# Side-chain replacements in a nanobody against a PCRF domain-containing protein

The target was a PCRF domain-containing protein from Chloroflexota.

Target sequence: MTREVTRLTEQKTRLQTQLAEFEQQYDLASDEFYTRFERGELGDATDFVEWSATYEMIQNLEERLAVLSGEKADEQ

Starting nanobody, numbered sequentially along the chain: QVQLVESGGGLVQVGGSLRLSCVVSGSEFDHYATGWYRQAPGKRREMVADIFASGRTKYAGSVKGRFTISRDNAKKTSYLQMNNVKPEDTGVYYCRLRSISSYWGQGTQVTVSS

Here is the predicted structure of the unmutated complex.
């Protein structure tokens, strides 16, 4: 449990740094980017596919960390 | 787990100054853009200022040159310095953290009186 939480947190931090780099490069916050990308408004350039994937990976990590910390219960 | 607490709101005279603060609890602050929004009665909430993790800033046209946003990552705090306030600046000011889920504070009232 503790080692798993540490591992997932370190992975999330690396991805968050990547998000910040995209935000700086494109002068656009990731939440706005993701909404527009998913609506097909931005096309699918390689950077945008990578940015979208990074965003989704962080979503997944946050959900997994919340379960492990007891902030959300597993489905029974 | 992430909580945002605004402070510094209140009554200010036209042409006066006010500084708003937002303290963010949690380790998320450093990596994400944060900002200030406002809502006047009968109007939709509008962006006032954003500051990115890099330190880059953006402002609504109506406040540019009068308001300054800043951040202190060590204190996990965002600031909005409001100068030369106008009656149209009256409203509830909300702090926002633009992570994967947007987090909002409860809001602080700013009232500009003549």
């Amino acid at each position: 449990m503790t080692r798993e939480v540490t591992r997932l947190t370190e992975q999330k931090t690396r991805l968050q740094t990547q998000l910040a780099e995209f935000e700086q490069q494109y002068d656009l916050a990731s939440d706005e980017f993701y909404t527009r990308f998913e609506r097909g408004e931005l096309g699918d350039a390689t950077d945008f596919v990578e940015w979208s994937a990074t965003y989704e990976m962080i979503q997944n990590l946050e959900e997994r960390l919340a379960v492990l910390s007891g902030e959300k219960a597993d489905e029974q | 787990q992430v909580q945002l607490v605004e402070s510094g709101g209140g009554l200010v005279q036209v042409g006066g100054s006010l500084r708003l603060s937002c303290v963010v609890s949690g380790s998320e602050f450093d990596h994400y853009a944060t900002g200030w929004y406002r809502q006047a009665p009968g109007k939709r909430r509008e962006m006032v200022a954003d500051i990115f993790a890099s330190g880059r800033t953006k402002y609504a046209g109506s406040v540019k040159g009068r308001f300054t946003i800043s951040r202190d990552n060590a204190k996990k705090t965002s600031y909005l310095q409001m100068n030369n306030v106008k009656p149209e600046d009256t409203g509830v000011y909300y702090c926002r953290l633009r992570s994967i889920s947007s987090y909002w504070g409860q809001g602080t009232q700013v009232t500009v009186s003549s």

All structures and outcomes described here were computed from models of the interface rather than measured.

## Trial 1: H31Q

Given H31Q in CDR1, the variant was expected to bind less well than the starting design. The binder's His31 had rested against the target's Gln16 and hydrogen-bonded to it. Glutamine can also form hydrogen bonds, yet the variant could not be placed reliably on the target, suggesting that the ring mattered. His31 stayed.

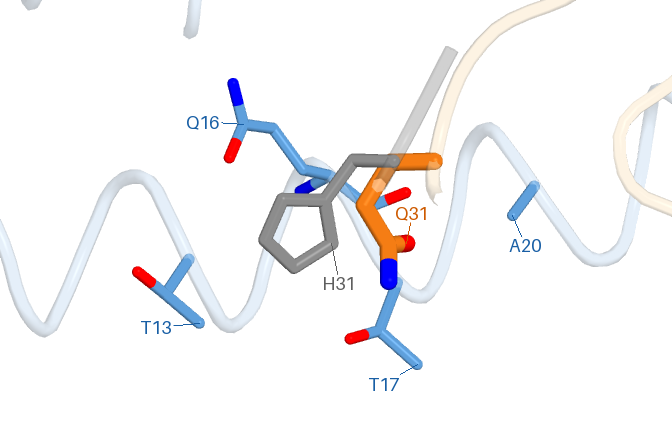
H31Q is shown with the old side chain in gray, the new one in orange, and target residues Thr13, Gln16, Thr17 and Ala20 in blue. Each close-up shows one of several predicted models, with close polar atoms joined by dashes; a bond that most other predictions lack is treated as absent in the text.

## Trial 2: S99L

The predicted outcome for S99L in CDR3, compared with the starting design, was a loss. The binder's Ser99 had only grazed the target's Asp31, and with leucine the binding arrangement became uncertain. So faint a contact did not explain the result, and serine was kept.

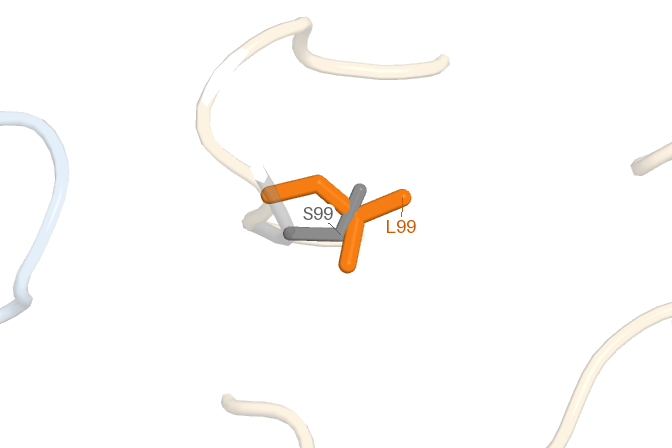
S99L is overlaid on the earlier design's pose, with no target residue near enough to be drawn.

## Trial 3: E28V

The replacement E28V in CDR1 gave a looser predicted binder than the starting design. The binder's Glu28 had formed a salt bridge with target Lys12 and a hydrogen bond to Gln16, while lying near the like-charged Glu62. The valine variant had no dependable placement and was dropped. Losing those polar bonds probably outweighed any relief from repulsion.

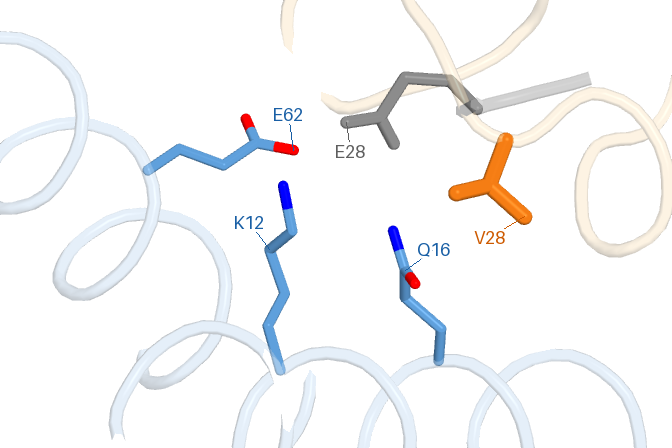
E28V is overlaid on the earlier pose beside target Lys12, Gln16 and Glu62.

## Trial 4: R98Y

Relative to the starting design, R98Y in CDR3 was predicted to disfavor complex formation. The binder's Arg98 had lain against target Ala29 and Asp31 and formed salt bridges with Asp31 and Glu32. Tyrosine left the complex poorly defined, plausibly because a neutral ring could not complement this acidic patch. Arg98 remained.

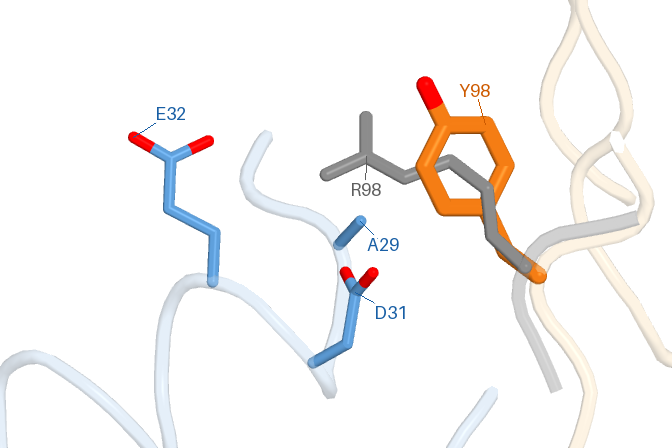
R98Y is superimposed on the earlier pose with target Ala29, Asp31 and Glu32.

## Trial 5: R96Y

With R96Y, also in CDR3, binding was expected to fall short of the starting design's. The binder's Arg96 had made its own salt bridge to target Asp31, and no trustworthy arrangement emerged with tyrosine. Positive charge seemed useful here even with Arg98 present, and the replacement was discarded.

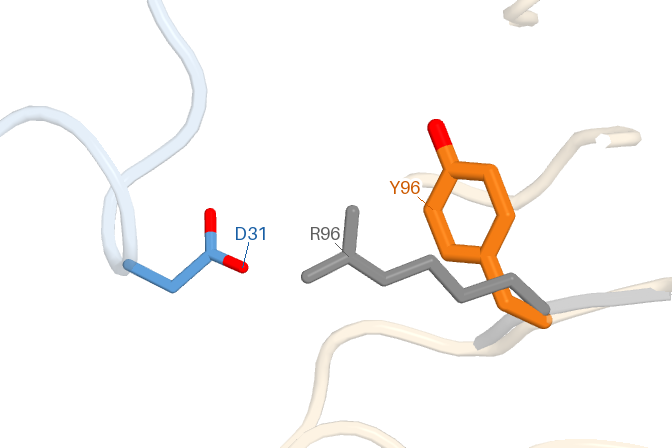
R96Y is overlaid on the earlier pose next to target Asp31.

## Trial 6: R56L

For R56L in CDR2, the computed outcome against the starting design was a loss. The binder's Arg56 had both pressed against target Asp27 and paired with its charge. Leucine offers nonpolar bulk but cannot form a salt bridge, which may be why the variant's position on the target was uncertain. It was set aside.

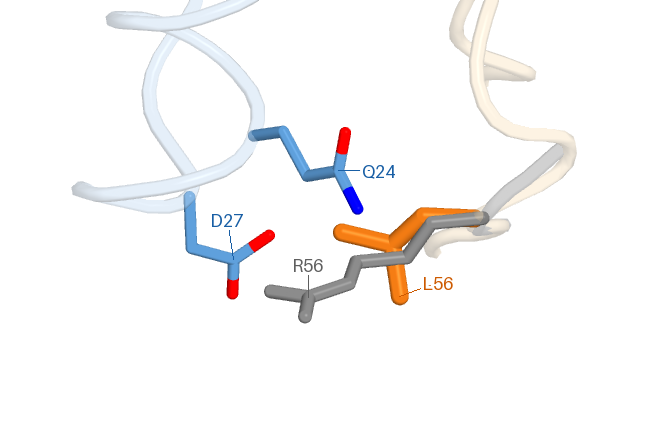
R56L is superimposed on the earlier pose with target Gln24 and Asp27.

## Trial 7: S99H

S99H produced a nanobody modelled to bind more loosely than the starting design. Its structure was too uncertain to show what replaced the glancing contact between binder Ser99 and target Asp31. Both leucine and histidine are larger than serine, so this part of CDR3 may prefer a small residue, although the contacts did not establish that. Ser99 stayed.

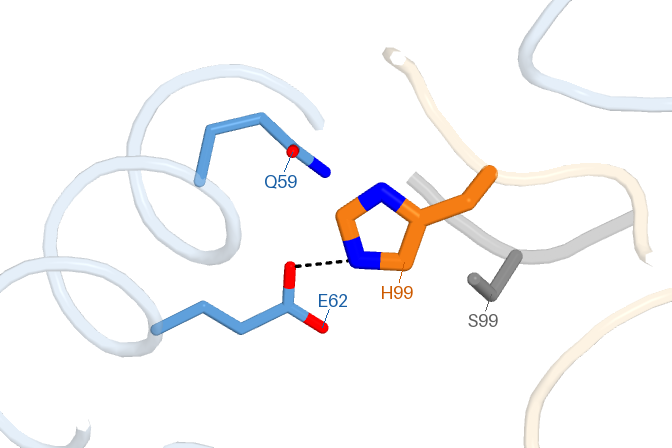
S99H is shown with target Gln59 and Glu62.

## Trial 8: R56V

Compared with the starting design, still the best design so far, R56V was predicted to hinder complex formation. Short, branched valine could not reproduce the salt bridge from binder Arg56 to target Asp27, and no clear binding mode emerged. As with leucine, the missing charge was a likely cause, and the variant was dropped.

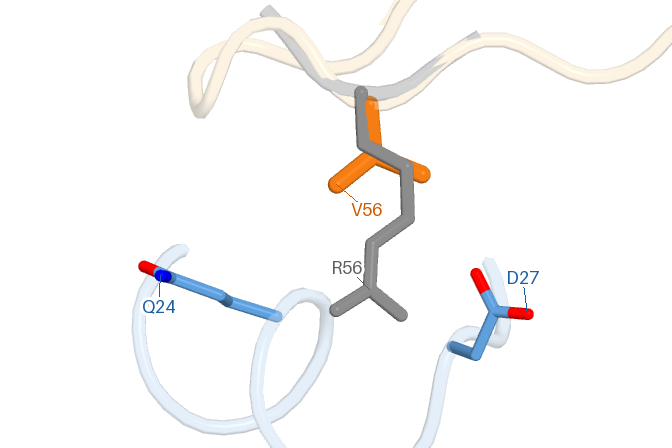
R56V is overlaid on the earlier pose beside target Gln24 and Asp27.

## Trial 9: H31F

Given H31F, the variant was expected to surpass the starting design in binding by a wide margin. The binder's Phe31 gave up histidine's hydrogen bond to target Gln16 but spread its contact across Thr13, Gln16 and Thr17. The neighboring binder residue, Tyr32, also gained contact with target Leu19.

Threonine methyl groups and the carbon stem of glutamine can give a polar helix a partly nonpolar face, which probably suited the phenyl ring. The H31F variant became the best design so far.

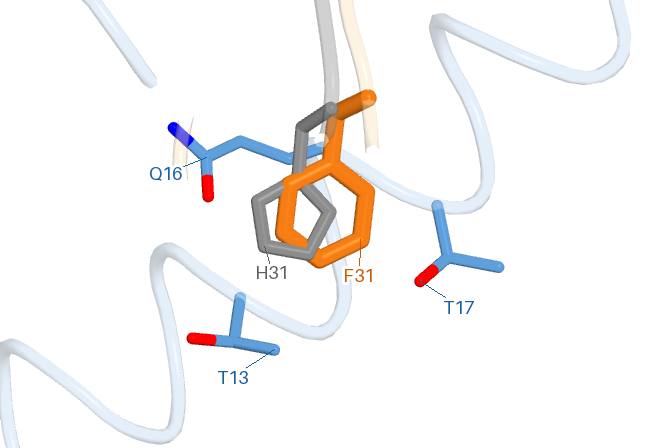
H31F is shown with target Thr13, Gln16 and Thr17.

## Trial 10: Y32L

The predicted outcome for Y32L in CDR1, against the H31F design, was a large loss. The binder's Tyr32 had hydrogen-bonded to target Gln16 and nestled against Gln16 and Leu19. With leucine the complex could not be modelled reliably, suggesting that hydrophobic character alone was insufficient. Tyr32 was retained.

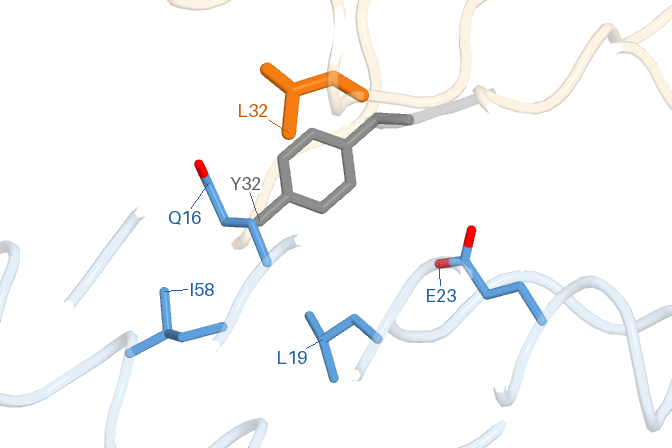
Y32L is shown with target Gln16, Leu19, Glu23 and Ile58.

## Trial 11: Y32S

Y32S gave a far looser predicted binder than the best design so far. Serine kept a hydroxyl but was probably too short to reach target Gln16 and Leu19 as tyrosine had, and the variant's placement was doubtful. Together with Y32L, this suggested a need for the aromatic ring, perhaps along with its polar tip. Tyrosine again stayed.

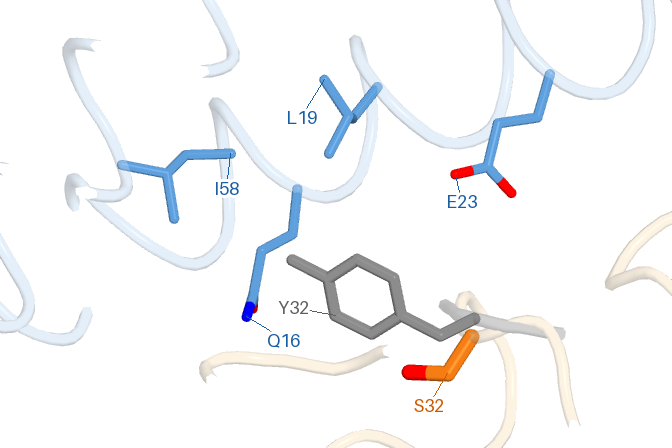
Y32S is superimposed on the earlier pose with target Gln16, Leu19, Glu23 and Ile58.

## Trial 12: E28Y

Relative to the best design so far, E28Y was predicted to disfavor complex formation strongly. Tyrosine might have hydrogen-bonded to target Gln16 as glutamate had, but it could not form the salt bridge with Lys12, and no convincing arrangement emerged. Like valine, it pointed to a need for negative charge, so the binder kept Glu28.

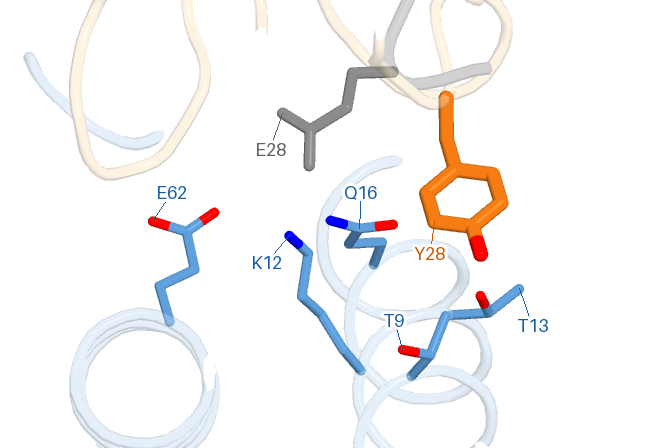
E28Y is shown with target Thr9, Lys12, Thr13, Gln16 and Glu62.

## Trial 13: R56K

With R56K, the nanobody was expected to bind more tightly than the best design so far. The binder's Lys56 preserved arginine's close contact and salt bridge with target Asp27, supplying the charge that leucine and valine had lacked. The unchanged contacts did not reveal why lysine outperformed arginine. R56K was carried forward alongside H31F.

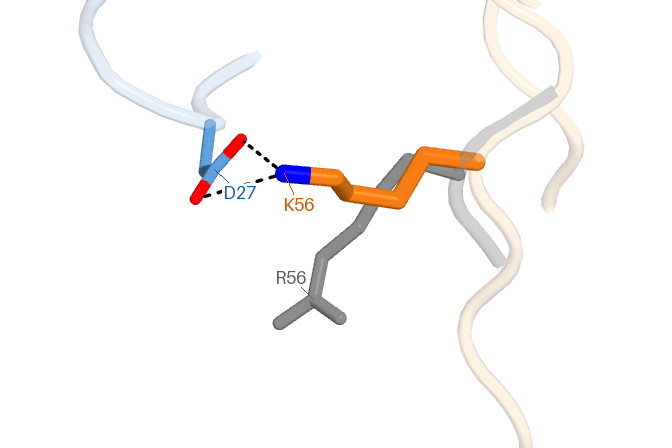
R56K is shown next to target Asp27.

## Trial 14: E28D

For E28D, the computed outcome against the H31F+R56K design was a loss. The binder's Asp28 kept the salt bridge to target Lys12 and the hydrogen bond to Gln16, settled against Gln16, and no longer lay close to Glu62.

Elsewhere, however, binder Tyr32 lost contact with target Leu19, and binder Phe52 with target Asp27. The shorter acid may have held its partners by shifting the nanobody, at a cost to the wider interface. Glu28 stayed.

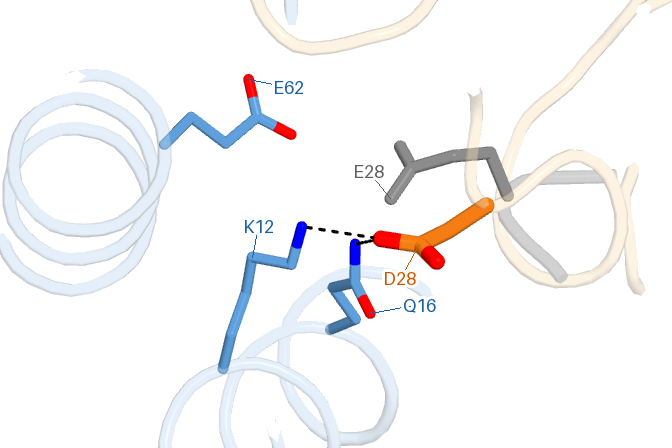
E28D is shown with target Lys12, Gln16 and Glu62.

## Trial 15: F31S

F31S yielded a nanobody modelled to bind far more loosely than the best design so far. In that design, binder Phe31 had lain against target Thr13 and Gln16, whereas serine left the binding mode unresolved. A small polar side chain presumably could not cover the same stretch of helix, and phenylalanine was kept.

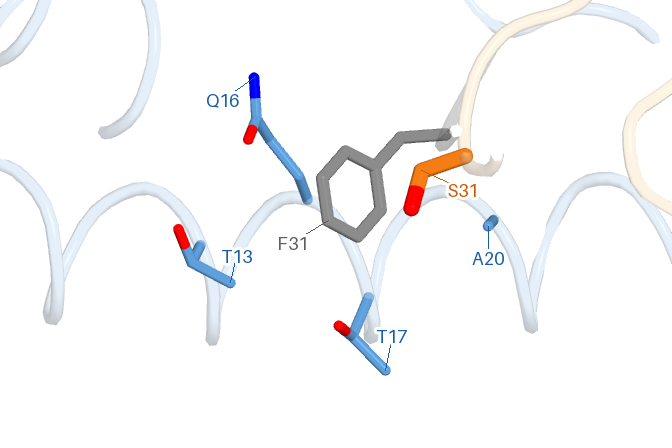
F31S is overlaid on the earlier pose beside target Thr13, Gln16, Thr17 and Ala20.

## Trial 16: R96K

Compared with the best design so far, R96K was predicted to favor complex formation. The binder's Lys96 maintained the salt bridge to target Asp31, consistent with the need for charge inferred from R96Y. Its advantage over arginine was not evident from the contacts. The replacement was kept.

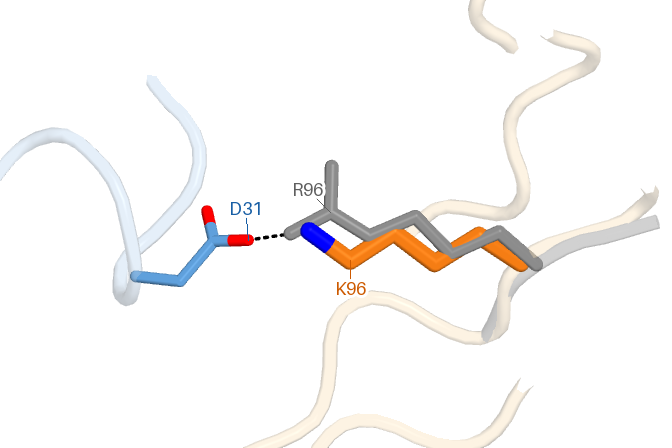
R96K is shown next to target Asp31.

## The final design and what the target wants

The best design overall was H31F+R56K+R96K. It had a confidently modelled interface and was predicted to bind far better than the starting nanobody.

Final sequence: QVQLVESGGGLVQVGGSLRLSCVVSGSEFDFYATGWYRQAPGKRREMVADIFASGKTKYAGSVKGRFTISRDNAKKTSYLQMNNVKPEDTGVYYCKLRSISSYWGQGTQVTVSS

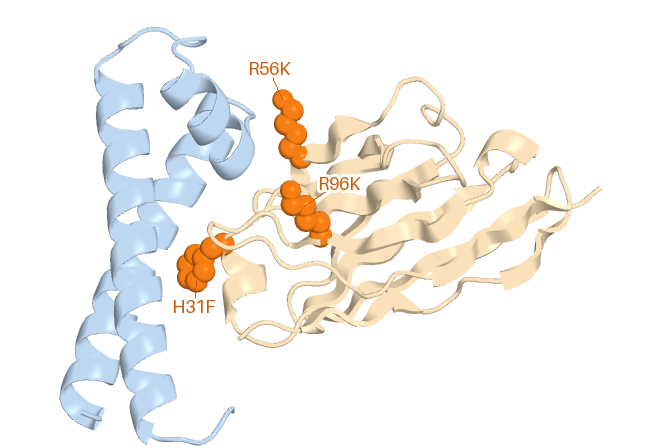
The final complex is shown with the target in pale blue, the binder in pale orange, and the H31F+R56K+R96K side chains as orange spheres.

In CDR1, the predictions favored aromatic side chains against the target helix around Gln16. Phenylalanine at binder position 31 covered target Thr13, Gln16 and Thr17, while tyrosine at 32 combined a hydrogen bond to Gln16 with contact to Leu19. At binder position 28 they favored an acid facing target Lys12, with glutamate ahead of aspartate.

In CDR2 and CDR3, they favored positive charge opposite the target's acids: lysine at 56 for Asp27, lysine at 96 for Asp31, and arginine at 98 for Asp31 and Glu32. Other interface positions were never varied, so their preferences remained untested. Among these, binder Phe52, Ser54 and Lys58 met the target between Gln24 and Ala29, binder Ile100 lay against target Tyr55, Ile58 and Gln59, and binder Ser101 hydrogen-bonded to target Glu62.

The predictions argued against removing the binder's rings at 31 and 32, neutralizing 28, 56, 96 or 98, and enlarging Ser99. Replacements that preserved charge went both ways, so each needed judging across the whole interface.